Student: The target is UPF0178 protein OB0454 from Oceanobacillus iheyensis: MKVYVDADACPVKDIIIKESGKQNIAVTLVTSLSHYSLHEHPSHVETIYVDTGADAADYRIMQLANKGDIIVTQDYGLASLALAKGCYVLHHKGFAYTNHNIDQLLQSRYLSAKERKSGKRTKGPKALTEEDRINFNQLFLQYITK

The starting antibody Fv, numbered sequentially along each chain, is: VH: QVQLQESGPGLVKPSETLSLTCTVSGFSVDDGQWHWVRQAPGKGLEWLGVIYFGGVTYYNTPFTSRLTISVDTSKNQFSLKLSSVTAADTAVYYCARALGGSFDHWGQGTLVTVSS VL: EIVLTQSPDFQSVTPKEKVTITCRASQSVKKFLHWYQQKPDQSPKLLIKHVSTLESGIPSRFSGSGSGTDFTLTINSLEAEDAATYYCQQSFEQPWTFGQGTKLEIK

Backbone model:
Amino acid sequence: MKVYVDADACPVKDIIIKESGKQNIAVTLVTSLSHYSLHEHPSHVETIYVDTGADAADYRIMQLANKGDIIVTQDYGLASLALAKGCYVLHHKGFAYTNHNIDQLLQSRYLSAKERKSGKRTKGPKALTEEDRINFNQLFLQYITK
Amino acid sequence: QVQLQESGPGLVKPSETLSLTCTVSGFSVDDGQWHWVRQAPGKGLEWLGVIYFGGVTYYNTPFTSRLTISVDTSKNQFSLKLSSVTAADTAVYYCARALGGSFDHWGQGTLVTVSS
Amino acid sequence: EIVLTQSPDFQSVTPKEKVTITCRASQSVKKFLHWYQQKPDQSPKLLIKHVSTLESGIPSRFSGSGSGTDFTLTINSLEAEDAATYYCQQSFEQPWTFGQGTKLEIK
């Protein structure tokens, strides 16, 4: 079991790295060159850089990931593909994608309308709350300690 | 300070739809995991379902065909609809917030009686 | 679905005594087990999260232990206000489930 992270938009990389290290689980961060960083990661973590395109990270993750691996992403398209491949797919807000709820998400305008509305009214829609981080941590541990 | 309060009719006729609203204050309903739990008179706690960010839901198996949980962000509320009710659905209904898998905040509970 | 079985269903206890309540899961829930207290006509109140972490504002006479399938809530030196029904709950796997409850009464 390995972990692949769509890292450009993942605000919980620190949780993933910390908890996967405790379980000796390999993590691959897939990120664009526009987010290049000199950060050193622990030996169980590698970073793969891809071109700046929405599909580049998705393609690379799907090329690398196998059935039973964990994928962390907020991209519903990638989540749908990964679920079809038999991966476990987690959202940084602390829920797992399933074959049932992915259809609801793809059909619903709820997330798009809510983000457009709240993005104008909230001062930090990019930052996770402490509650979001606690919820993701619990979810991630649920999947890596099985 | 996070506070939750249930509201809705206390009496519902059999075969109709039970409808409740939980008003959240002190925290944004957009941020968190919002649950419904019920307790039949003299019985234990029964988990009904959850709604997450983005409208993602999960319903307990007996309720998958009858239960709808939804969010109204403009009112900072989340709601429960349970269709085709019977006397077996008579219970105190709680809304609750989950944090790290535990329910750290609960509404006061509202009794809903299903009777003719 | 994961079934949580509590023991005992009911216990009459004397103040100042140590009380132990057990919760057994039908399969491992690792550390994703939590404890609640519910007094008559009140909402449940979180006591302990993740087996052994005491919730803020809960008296230190409450403690939790266990892992996997077997868990214990302990009340050291019981007080009259501890008369209530106690529930365990797992968050390891959806659907989340509660134990059937343990009612404590004071002699």
């Amino acid at each position: 079991m390995k972990v692949y992270v769509d890292a450009d938009a993942c605000p919980v990389k620190d949780i993933i790295i910390k908890e996967s290290g405790k379980q000796n689980i390999a993590v691959t961060l897939v990120t664009s060159l526009s987010h290049y960083s000199l950060h050193e990661h622990p030996s169980h973590v590698e970073t793969i850089y891809v071109d700046t395109g929405a599909d580049a990270a998705d393609y690379r993750i799907m090329q690398l990931a196998n059935k039973g691996d964990i994928i962390v992403t907020q991209d519903y398209g990638l989540a749908s593909l990964a679920l079809a491949k038999g991966c476990y797919v987690l959202h940084h807000k602390g829920f797992a994608y399933t074959n049932h709820n992915i259809d609801q998400l793809l059909q619903s305008r709820y997330l798009s309308a809510k983000e457009r509305k709240s993005g104008k009214r909230t001062k930090g829609p990019k930052a996770l709350t402490e509650e979001d981080r606690i919820n993701f941590n619990q979810l991630f541990l649920q999947y890596i300690t099985k | 300070q996070v506070q939750l309060q249930e509201s809705g009719p206390g009496l519902v006729k059999p075969s109709e739809t039970l409808s409740l609203t939980c008003t959240v204050s002190g925290f944004s309903v957009d941020d968190g995991q919002w649950h419904w739990v019920r307790q039949a008179p003299g019985k234990g706690l029964e988990w009904l379902g959850v709604i997450y960010f983005g409208g993602v839901t999960y319903y307990n198996t007996p309720f998958t065909s009858r239960l709808t949980i939804s969010v109204d962000t403009s009112k900072n509320q989340f709601s429960l609809k349970l269709s085709s009710v019977t006397a077996a659905d008579t219970a105190v209904y709680y809304c609750a917030r989950a944090l790290g898998g535990s329910f750290d905040h609960w509404g006061q509970g509202t009794l809903v009686t299903v009777s003719s | 679905e994961i079934v949580l079985t509590q023991s005992p269903d009911f216990q009459s206890v004397t103040p100042k005594e140590k009380v132990t309540i057990t919760c057994r899961a039908s399969q491992s829930v690792k550390k994703f087990l939590h404890w609640y207290q519910q007094k008559p006509d009140q909402s449940p109140k979180l006591l302990i999260k993740h087996v052994s972490t005491l919730e803020s504002g809960i008296p230190s006479r409450f403690s939790g232990s266990g892992s996997g399938t077997d868990f214990t809530l302990t009340i050291n030196s019981l007080e009259a206000e501890d008369a209530a029904t106690y529930y365990c709950q797992q968050s390891f796997e959806q659907p989340w489930t509660f134990g059937q409850g343990t009612k404590l009464e004071i002699k």

Tutor: Every structure and binding outcome here is a prediction, with no experimental measurement behind it.

Student: What happens in the first step, with heavy Gln33Pro, Ala98Gly and Leu99Val?

Tutor: Heavy Gln33 hydrogen-bonds to the backbone of target Gly94 and rests on target Asn135, which heavy Ala98 grazes. Heavy Leu99 lies against target Glu131 and Ile134. The combination is predicted to be strongly deleterious, and no reliable pose emerges. Proline cannot supply glutamine's hydrogen bond, but no single mutation can be blamed.

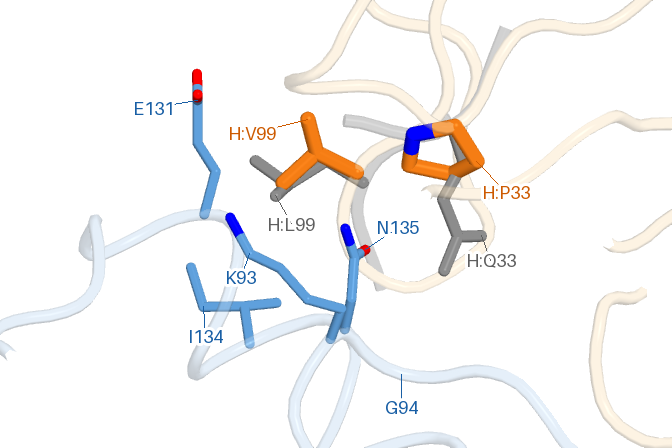
Heavy Leu99Val and Gln33Pro near target Gly94, Glu131, Ile134 and Asn135, with old side chains gray, new ones orange and target residues blue. Here and below, any dashes link polar atoms that lie close in one sampled model; the discussion ignores those that don't recur across predictions.

Student: What about heavy Tyr58Phe?

Tutor: This CDR-H2 tyrosine has no stable contact with the target. Removing its hydroxyl is predicted to be neutral, so the starting design remains the current lead. Phenylalanine makes no lasting contact either, which probably explains the indifference.

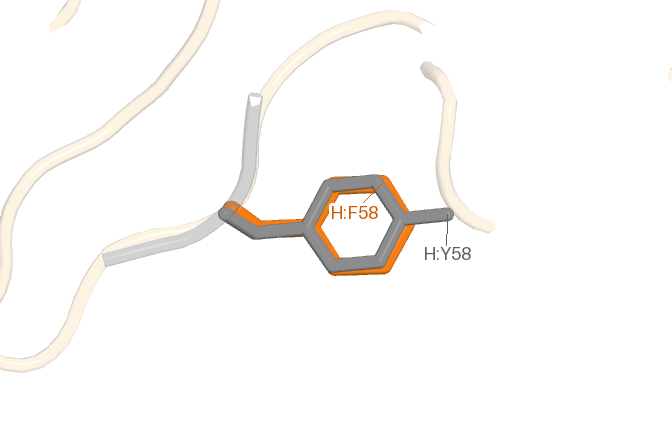
Heavy Tyr58Phe, with no target residue near enough to draw.

Student: And light Phe92Leu?

Tutor: In CDR-L3, this phenylalanine leans on target Gln142, a helix residue, and hydrogen-bonds to it through its own backbone. The modelled interaction gets much stronger, making this the current lead. Leucine keeps the packing without that bond, while light Ser91 gains a backbone bond to target Gln142 and light His50 meets target Gln138. A smaller side chain may let the light chain settle better against the helix.

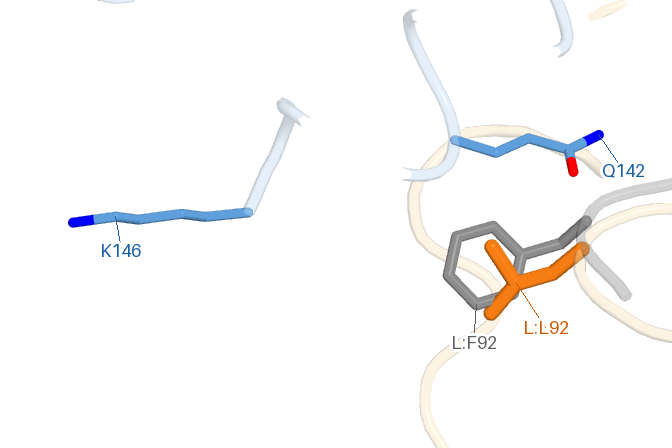
Light Phe92Leu beside target Gln142 and Lys146.

Student: How does heavy Tyr58Phe behave in this background?

Tutor: The tyrosine still lacks a steady partner. The variant scores about level with the current lead and is not kept. Phenylalanine also stays unengaged, although heavy Val56 regains a contact with target Phe95.

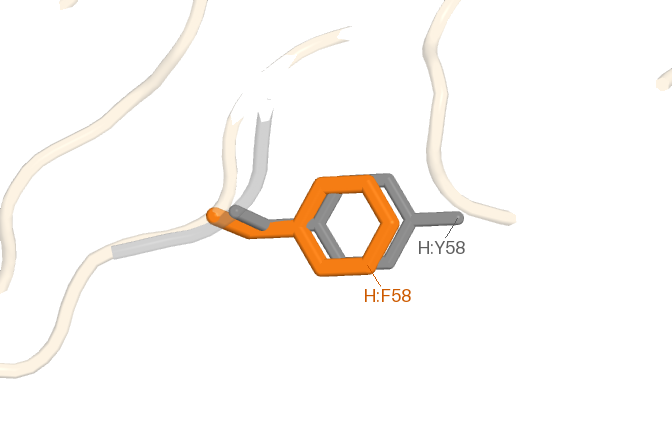
Heavy Tyr58Phe, without any target residue in drawing range.

Student: Suppose heavy Tyr58Phe comes with heavy Asp31Ser and light Gln94Asn?

Tutor: Only heavy Asp31, in CDR-H1, engages the target, forming salt bridges with its Lys93 and Lys126 while sitting near its negatively charged Asp132. The set is expected to enhance affinity slightly, and all three mutations enter the current lead. Heavy Ser31 hydrogen-bonds to target Asp132, and the other two remain unengaged. Relief of charge repulsion may outweigh the lost salt bridges, though serine is not tested alone.

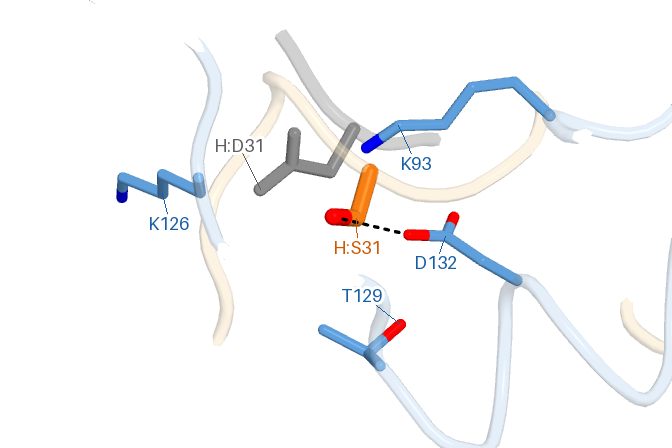
Heavy Asp31Ser among target Lys93, Lys126, Thr129 and Asp132.

Student: What do heavy Gly54His, Gly55His and Val56Ile do to CDR-H2?

Tutor: The glycines only skim target Gln104, Leu105 and Ser108, while the valine nestles against target Phe95, Asn101 and Leu105. This variant scores below the current lead. Heavy His54 bonds to target Ser108 and Ser112, heavy His55 meets target Ser108 and Leu111, and the isoleucine loses target Asn101. The added contacts may not repay the cost of fitting larger residues into this loop.

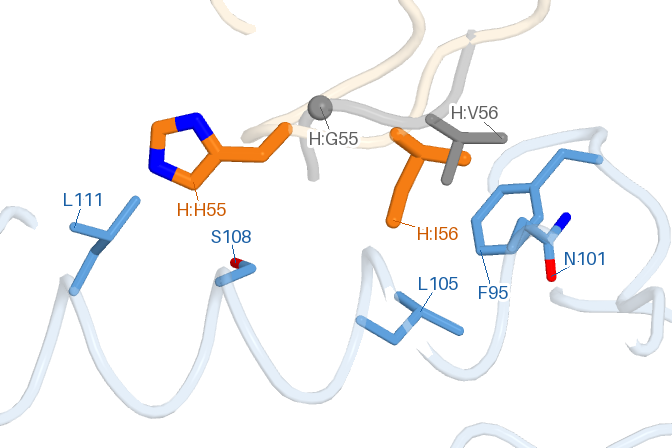
Heavy Val56Ile and Gly55His with target Phe95, Asn101, Leu105, Ser108 and Leu111.

Student: How does heavy Phe53Val fare?

Tutor: The ring lies against target His91, Lys93 and Phe95. Replacing it is expected to reduce affinity sharply. Valine retains only target Lys93, and heavy Ser31 loses its bond to target Asp132. Valine is probably too short to cover the surface that the ring spans.

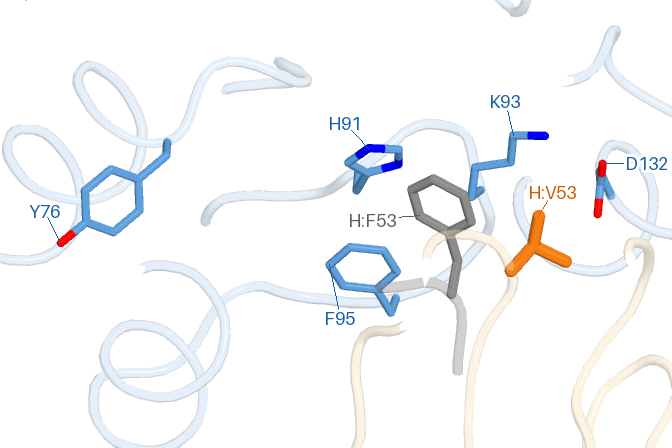
Heavy Phe53Val facing target His91, Lys93 and Phe95.

Student: What follows from heavy Ser28Pro?

Tutor: This CDR-H1 serine hydrogen-bonds to target Lys126, in a loop. The modelled interaction gets slightly weaker. Proline has no hydroxyl and finds no steady partner, so the small cost could reflect the missing bond or a stiffer backbone.

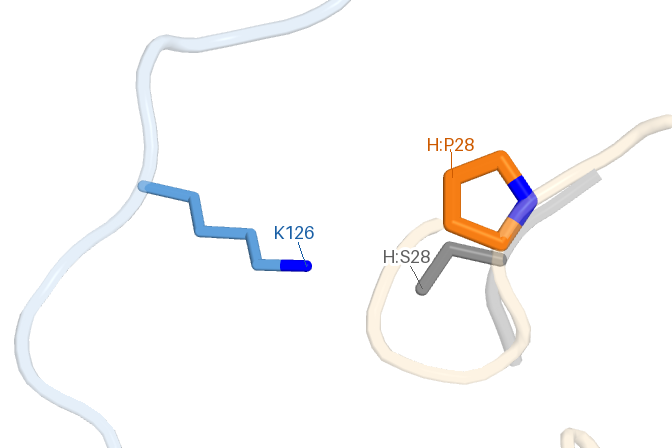
Heavy Ser28Pro next to target Lys126.

Student: And heavy Val56Ile by itself?

Tutor: The valine contacts target Phe95, Asn101 and Leu105. Adding one carbon is predicted to be deleterious. The pose shifts, placing isoleucine against target His91, Lys93 and Phe95, and heavy Gln33 loses both its partners. The valine's site seems to have little spare room.

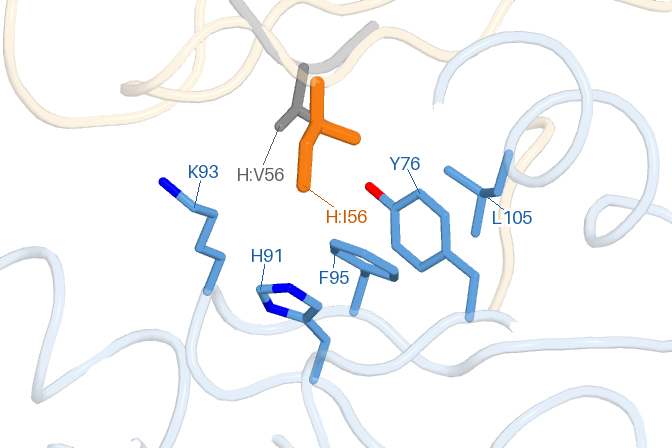
Heavy Val56Ile near target His91, Lys93, Phe95 and Leu105, with the old binder laid onto the new pose.

Student: What about heavy Phe27Arg and Leu99Asn with light Lys30Thr?

Tutor: Both heavy residues touch target Glu131, and the leucine also reaches target Ile134. Light Lys30 bonds to the backbone of target Gln142 and Thr145 and lies along target Thr145 and Lys146. Together the mutations score below the current lead. In a different pose, asparagine bonds to target Glu131 and Asn135, while arginine and threonine hardly engage. Lost nonpolar packing may contribute, but the effects cannot be separated.

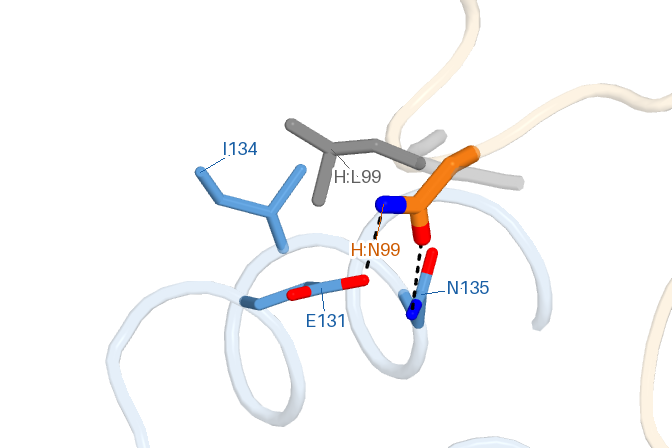
Heavy Leu99Asn with target Glu131, Ile134 and Asn135.

Student: What does heavy Gln33Asn do?

Tutor: This CDR-H1 glutamine spans the gap to the target's Gly94 backbone and rests on its Asn135. Shortening it is expected to reduce affinity. Asparagine merely brushes target Asn135, the bond disappears and the pose shifts. The amide is the same, so reach probably matters.

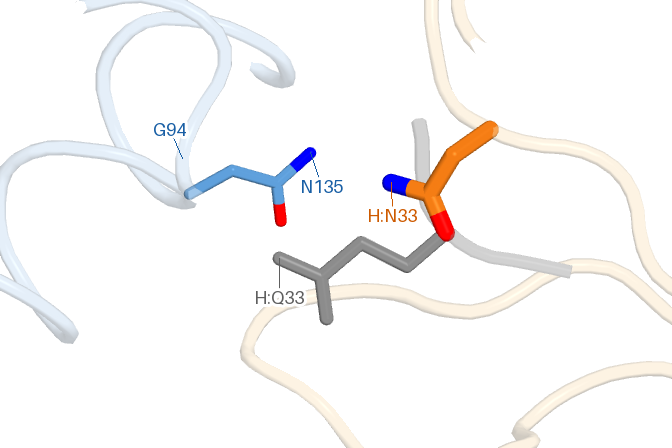
Heavy Gln33Asn near target Gly94 and Asn135.

Student: How about heavy Ser102Ala with light Val51Ala and Leu92Phe?

Tutor: Of these, only light Leu92 has a steady partner, target Gln142. The modelled interaction gets weaker. Phenylalanine touches that glutamine and recovers its backbone bond, and neither alanine engages. This fits the earlier preference for leucine over the ring, though the alanines may share responsibility.

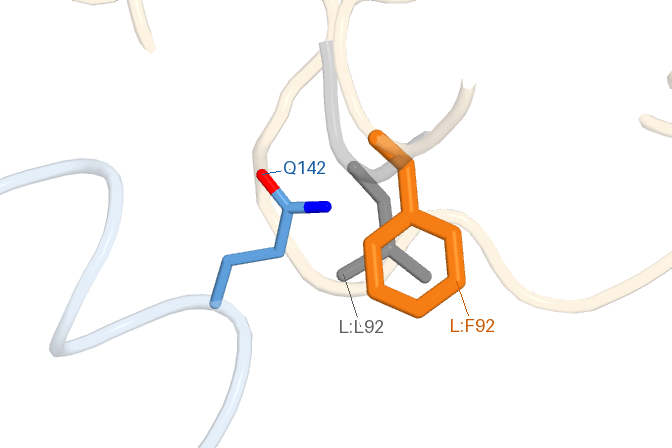
Light Leu92Phe beside target Gln142.

Student: What is the prediction for heavy Leu99Trp?

Tutor: From CDR-H3, the leucine presses on the helical target residues Glu131 and Ile134. Tryptophan scores far below the current lead. There is no trustworthy pose from which to read contacts, but its double ring may be too large here.

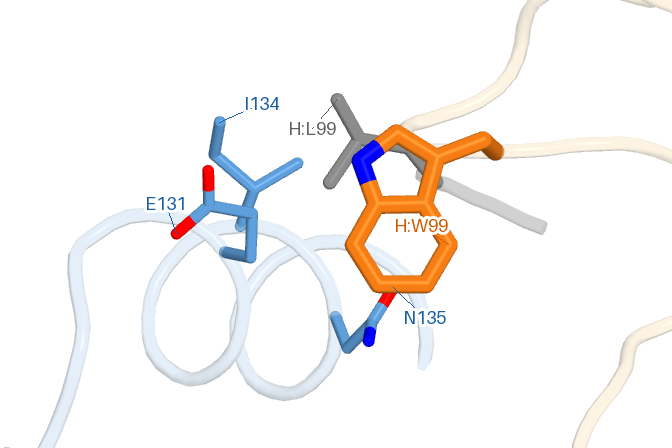
Heavy Leu99Trp with target Glu131, Ile134 and Asn135.

Student: And heavy Thr57Gln?

Tutor: This CDR-H2 threonine makes only glancing contact with target His100 and Gln104. The mutation is predicted to be strongly deleterious. Glutamine bonds to target Ser108 in a shifted pose, where heavy Gln33 trades its usual partners for the backbone of target Lys93. The new bond may come at the expense of the wider fit.

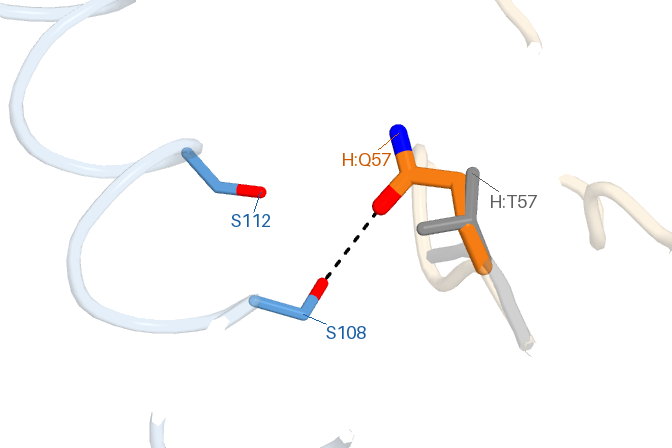
Heavy Thr57Gln near target Ser108 and Ser112, with the old binder superimposed on the new pose.

Student: What happens with heavy Gly54Tyr?

Tutor: The glycine lightly touches target Leu105 and Ser108. With tyrosine, the modelled interaction gets weaker. The ring meets target Phe95 and Leu105, but CDR-H1 loses contacts with target Lys126, Asp132 and Asn135. Bulk in one loop may unseat its neighbor.

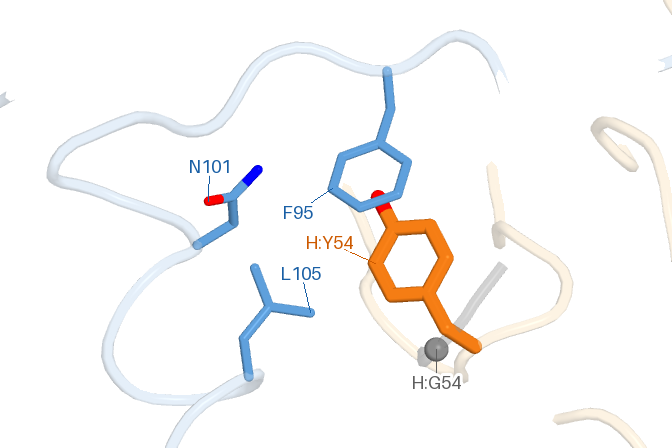
Heavy Gly54Tyr beside target Phe95, Asn101 and Leu105.

Student: How do heavy Asp30Glu, Gly32Thr and Val56Phe fare together?

Tutor: The aspartate touches target Lys126, the glycine grazes target Asp132 and Asn135, and the valine sits against target Phe95, Asn101 and Leu105. This step is expected to reduce affinity. Glutamate keeps the lysine contact, threonine engages target Glu131 and Asp132, and phenylalanine adds target Gln104. Yet heavy Gln33 leaves target Asn135, so crowding is plausible, with no single cause isolated.

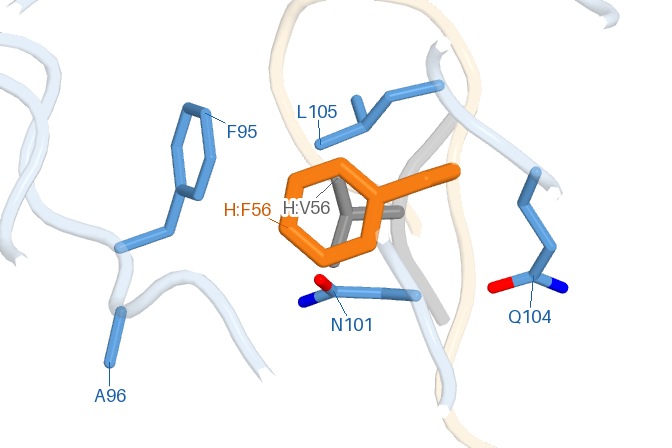
Heavy Val56Phe among target Phe95, Asn101, Gln104 and Leu105.

Student: What about heavy Ala98Gly alone?

Tutor: This CDR-H3 alanine scarcely reaches target Asn135. The mutation is predicted to be neutral and is not adopted. Glycine makes the same faint contact, suggesting the methyl group matters little. Elsewhere heavy Gln33 loses its bond to target Gly94, perhaps offset by new contacts from heavy Asp30 and Ser31.

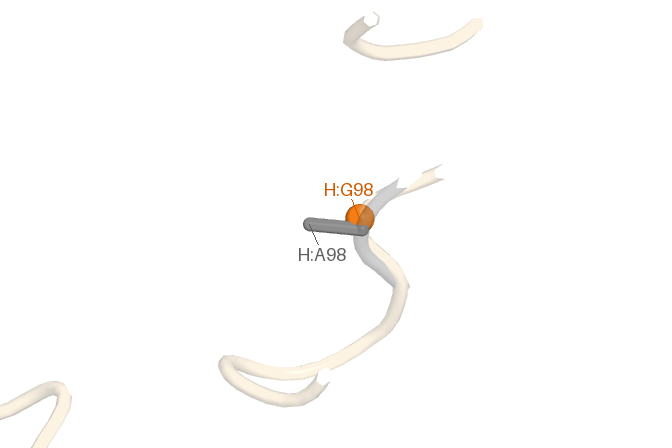
Heavy Ala98Gly, with no target residue close enough to show.

Student: And light Leu92Gln?

Tutor: The leucine rests against target Gln142. Glutamine is predicted to be slightly beneficial and joins the current lead. Its backbone hydrogen-bonds to target Gln142, and its side chain bonds to that residue's backbone. A flexible amide probably suits this polar spot. Heavy Ser28 loses its bond to target Lys126, which therefore seems dispensable.

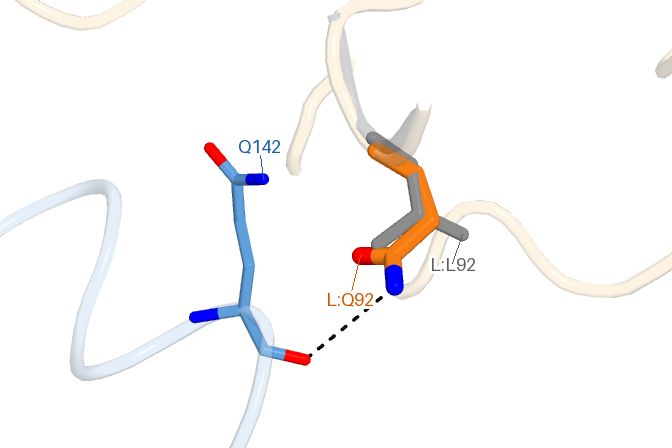
Light Leu92Gln next to target Gln142.

Student: What comes of heavy Gln33Tyr and Phe53Ile with light Gln92Tyr?

Tutor: Heavy Gln33 engages target Gly94 and Asn135, heavy Phe53 covers target His91 and Lys93, and light Gln92 bonds to target Gln142. The variant scores far below the current lead and has no dependable pose. Disturbing three contact sites at once is the likely reason, though their shares are unknown.

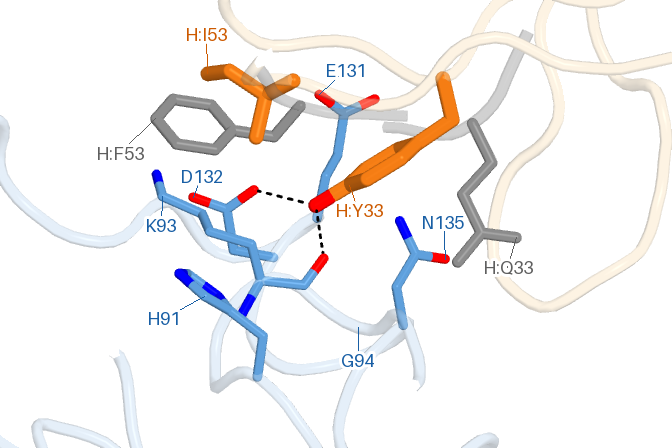
Heavy Gln33Tyr and Phe53Ile near target His91, Lys93, Gly94 and Asn135.

Student: Which design comes out best overall?

Tutor: The one carrying heavy Asp31Ser and Tyr58Phe with light Phe92Gln and Gln94Asn, which scores far above the start and has a confidently predicted interface: VH: QVQLQESGPGLVKPSETLSLTCTVSGFSVDSGQWHWVRQAPGKGLEWLGVIYFGGVTFYNTPFTSRLTISVDTSKNQFSLKLSSVTAADTAVYYCARALGGSFDHWGQGTLVTVSS VL: EIVLTQSPDFQSVTPKEKVTITCRASQSVKKFLHWYQQKPDQSPKLLIKHVSTLESGIPSRFSGSGSGTDFTLTINSLEAEDAATYYCQQSQENPWTFGQGTKLEIK

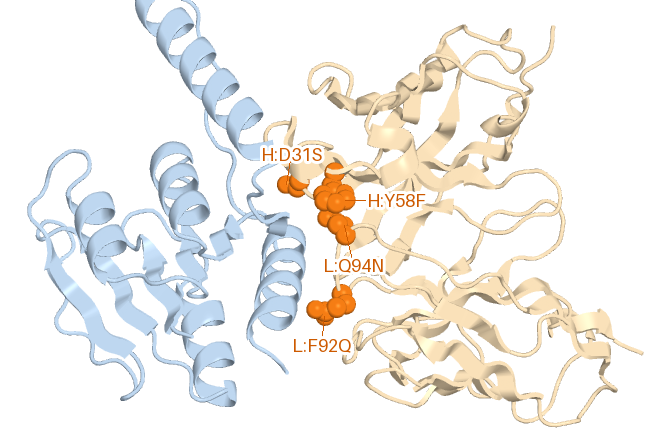
The final complex, with the target pale blue, the binder pale orange and side chains that differ from the start as orange spheres.

Student: So what does this target want from a binder?

Tutor: The predictions favor closely matched side-chain sizes. Around target His91, Lys93 and Phe95, they favor the aromatic heavy Phe53, alongside the unvaried heavy Tyr52, and a compact valine at heavy 56. Heavy 33 does best with glutamine's reach toward target Gly94 and Asn135, and heavy 99 with a medium-sized hydrophobic leucine against target Glu131 and Ile134.

At target Gln142, light 92 scores much better as leucine than as phenylalanine, and slightly better again as glutamine. A small, uncharged hydrogen-bond donor at heavy 31 appears to suit target Asp132, though that evidence comes from a combined step.

The predictions disfavor enlarging heavy 54, 56, 57 or 99 and shrinking heavy 33 or 53. Extra contacts at one residue are a poor guide when the surrounding loops lose their fit.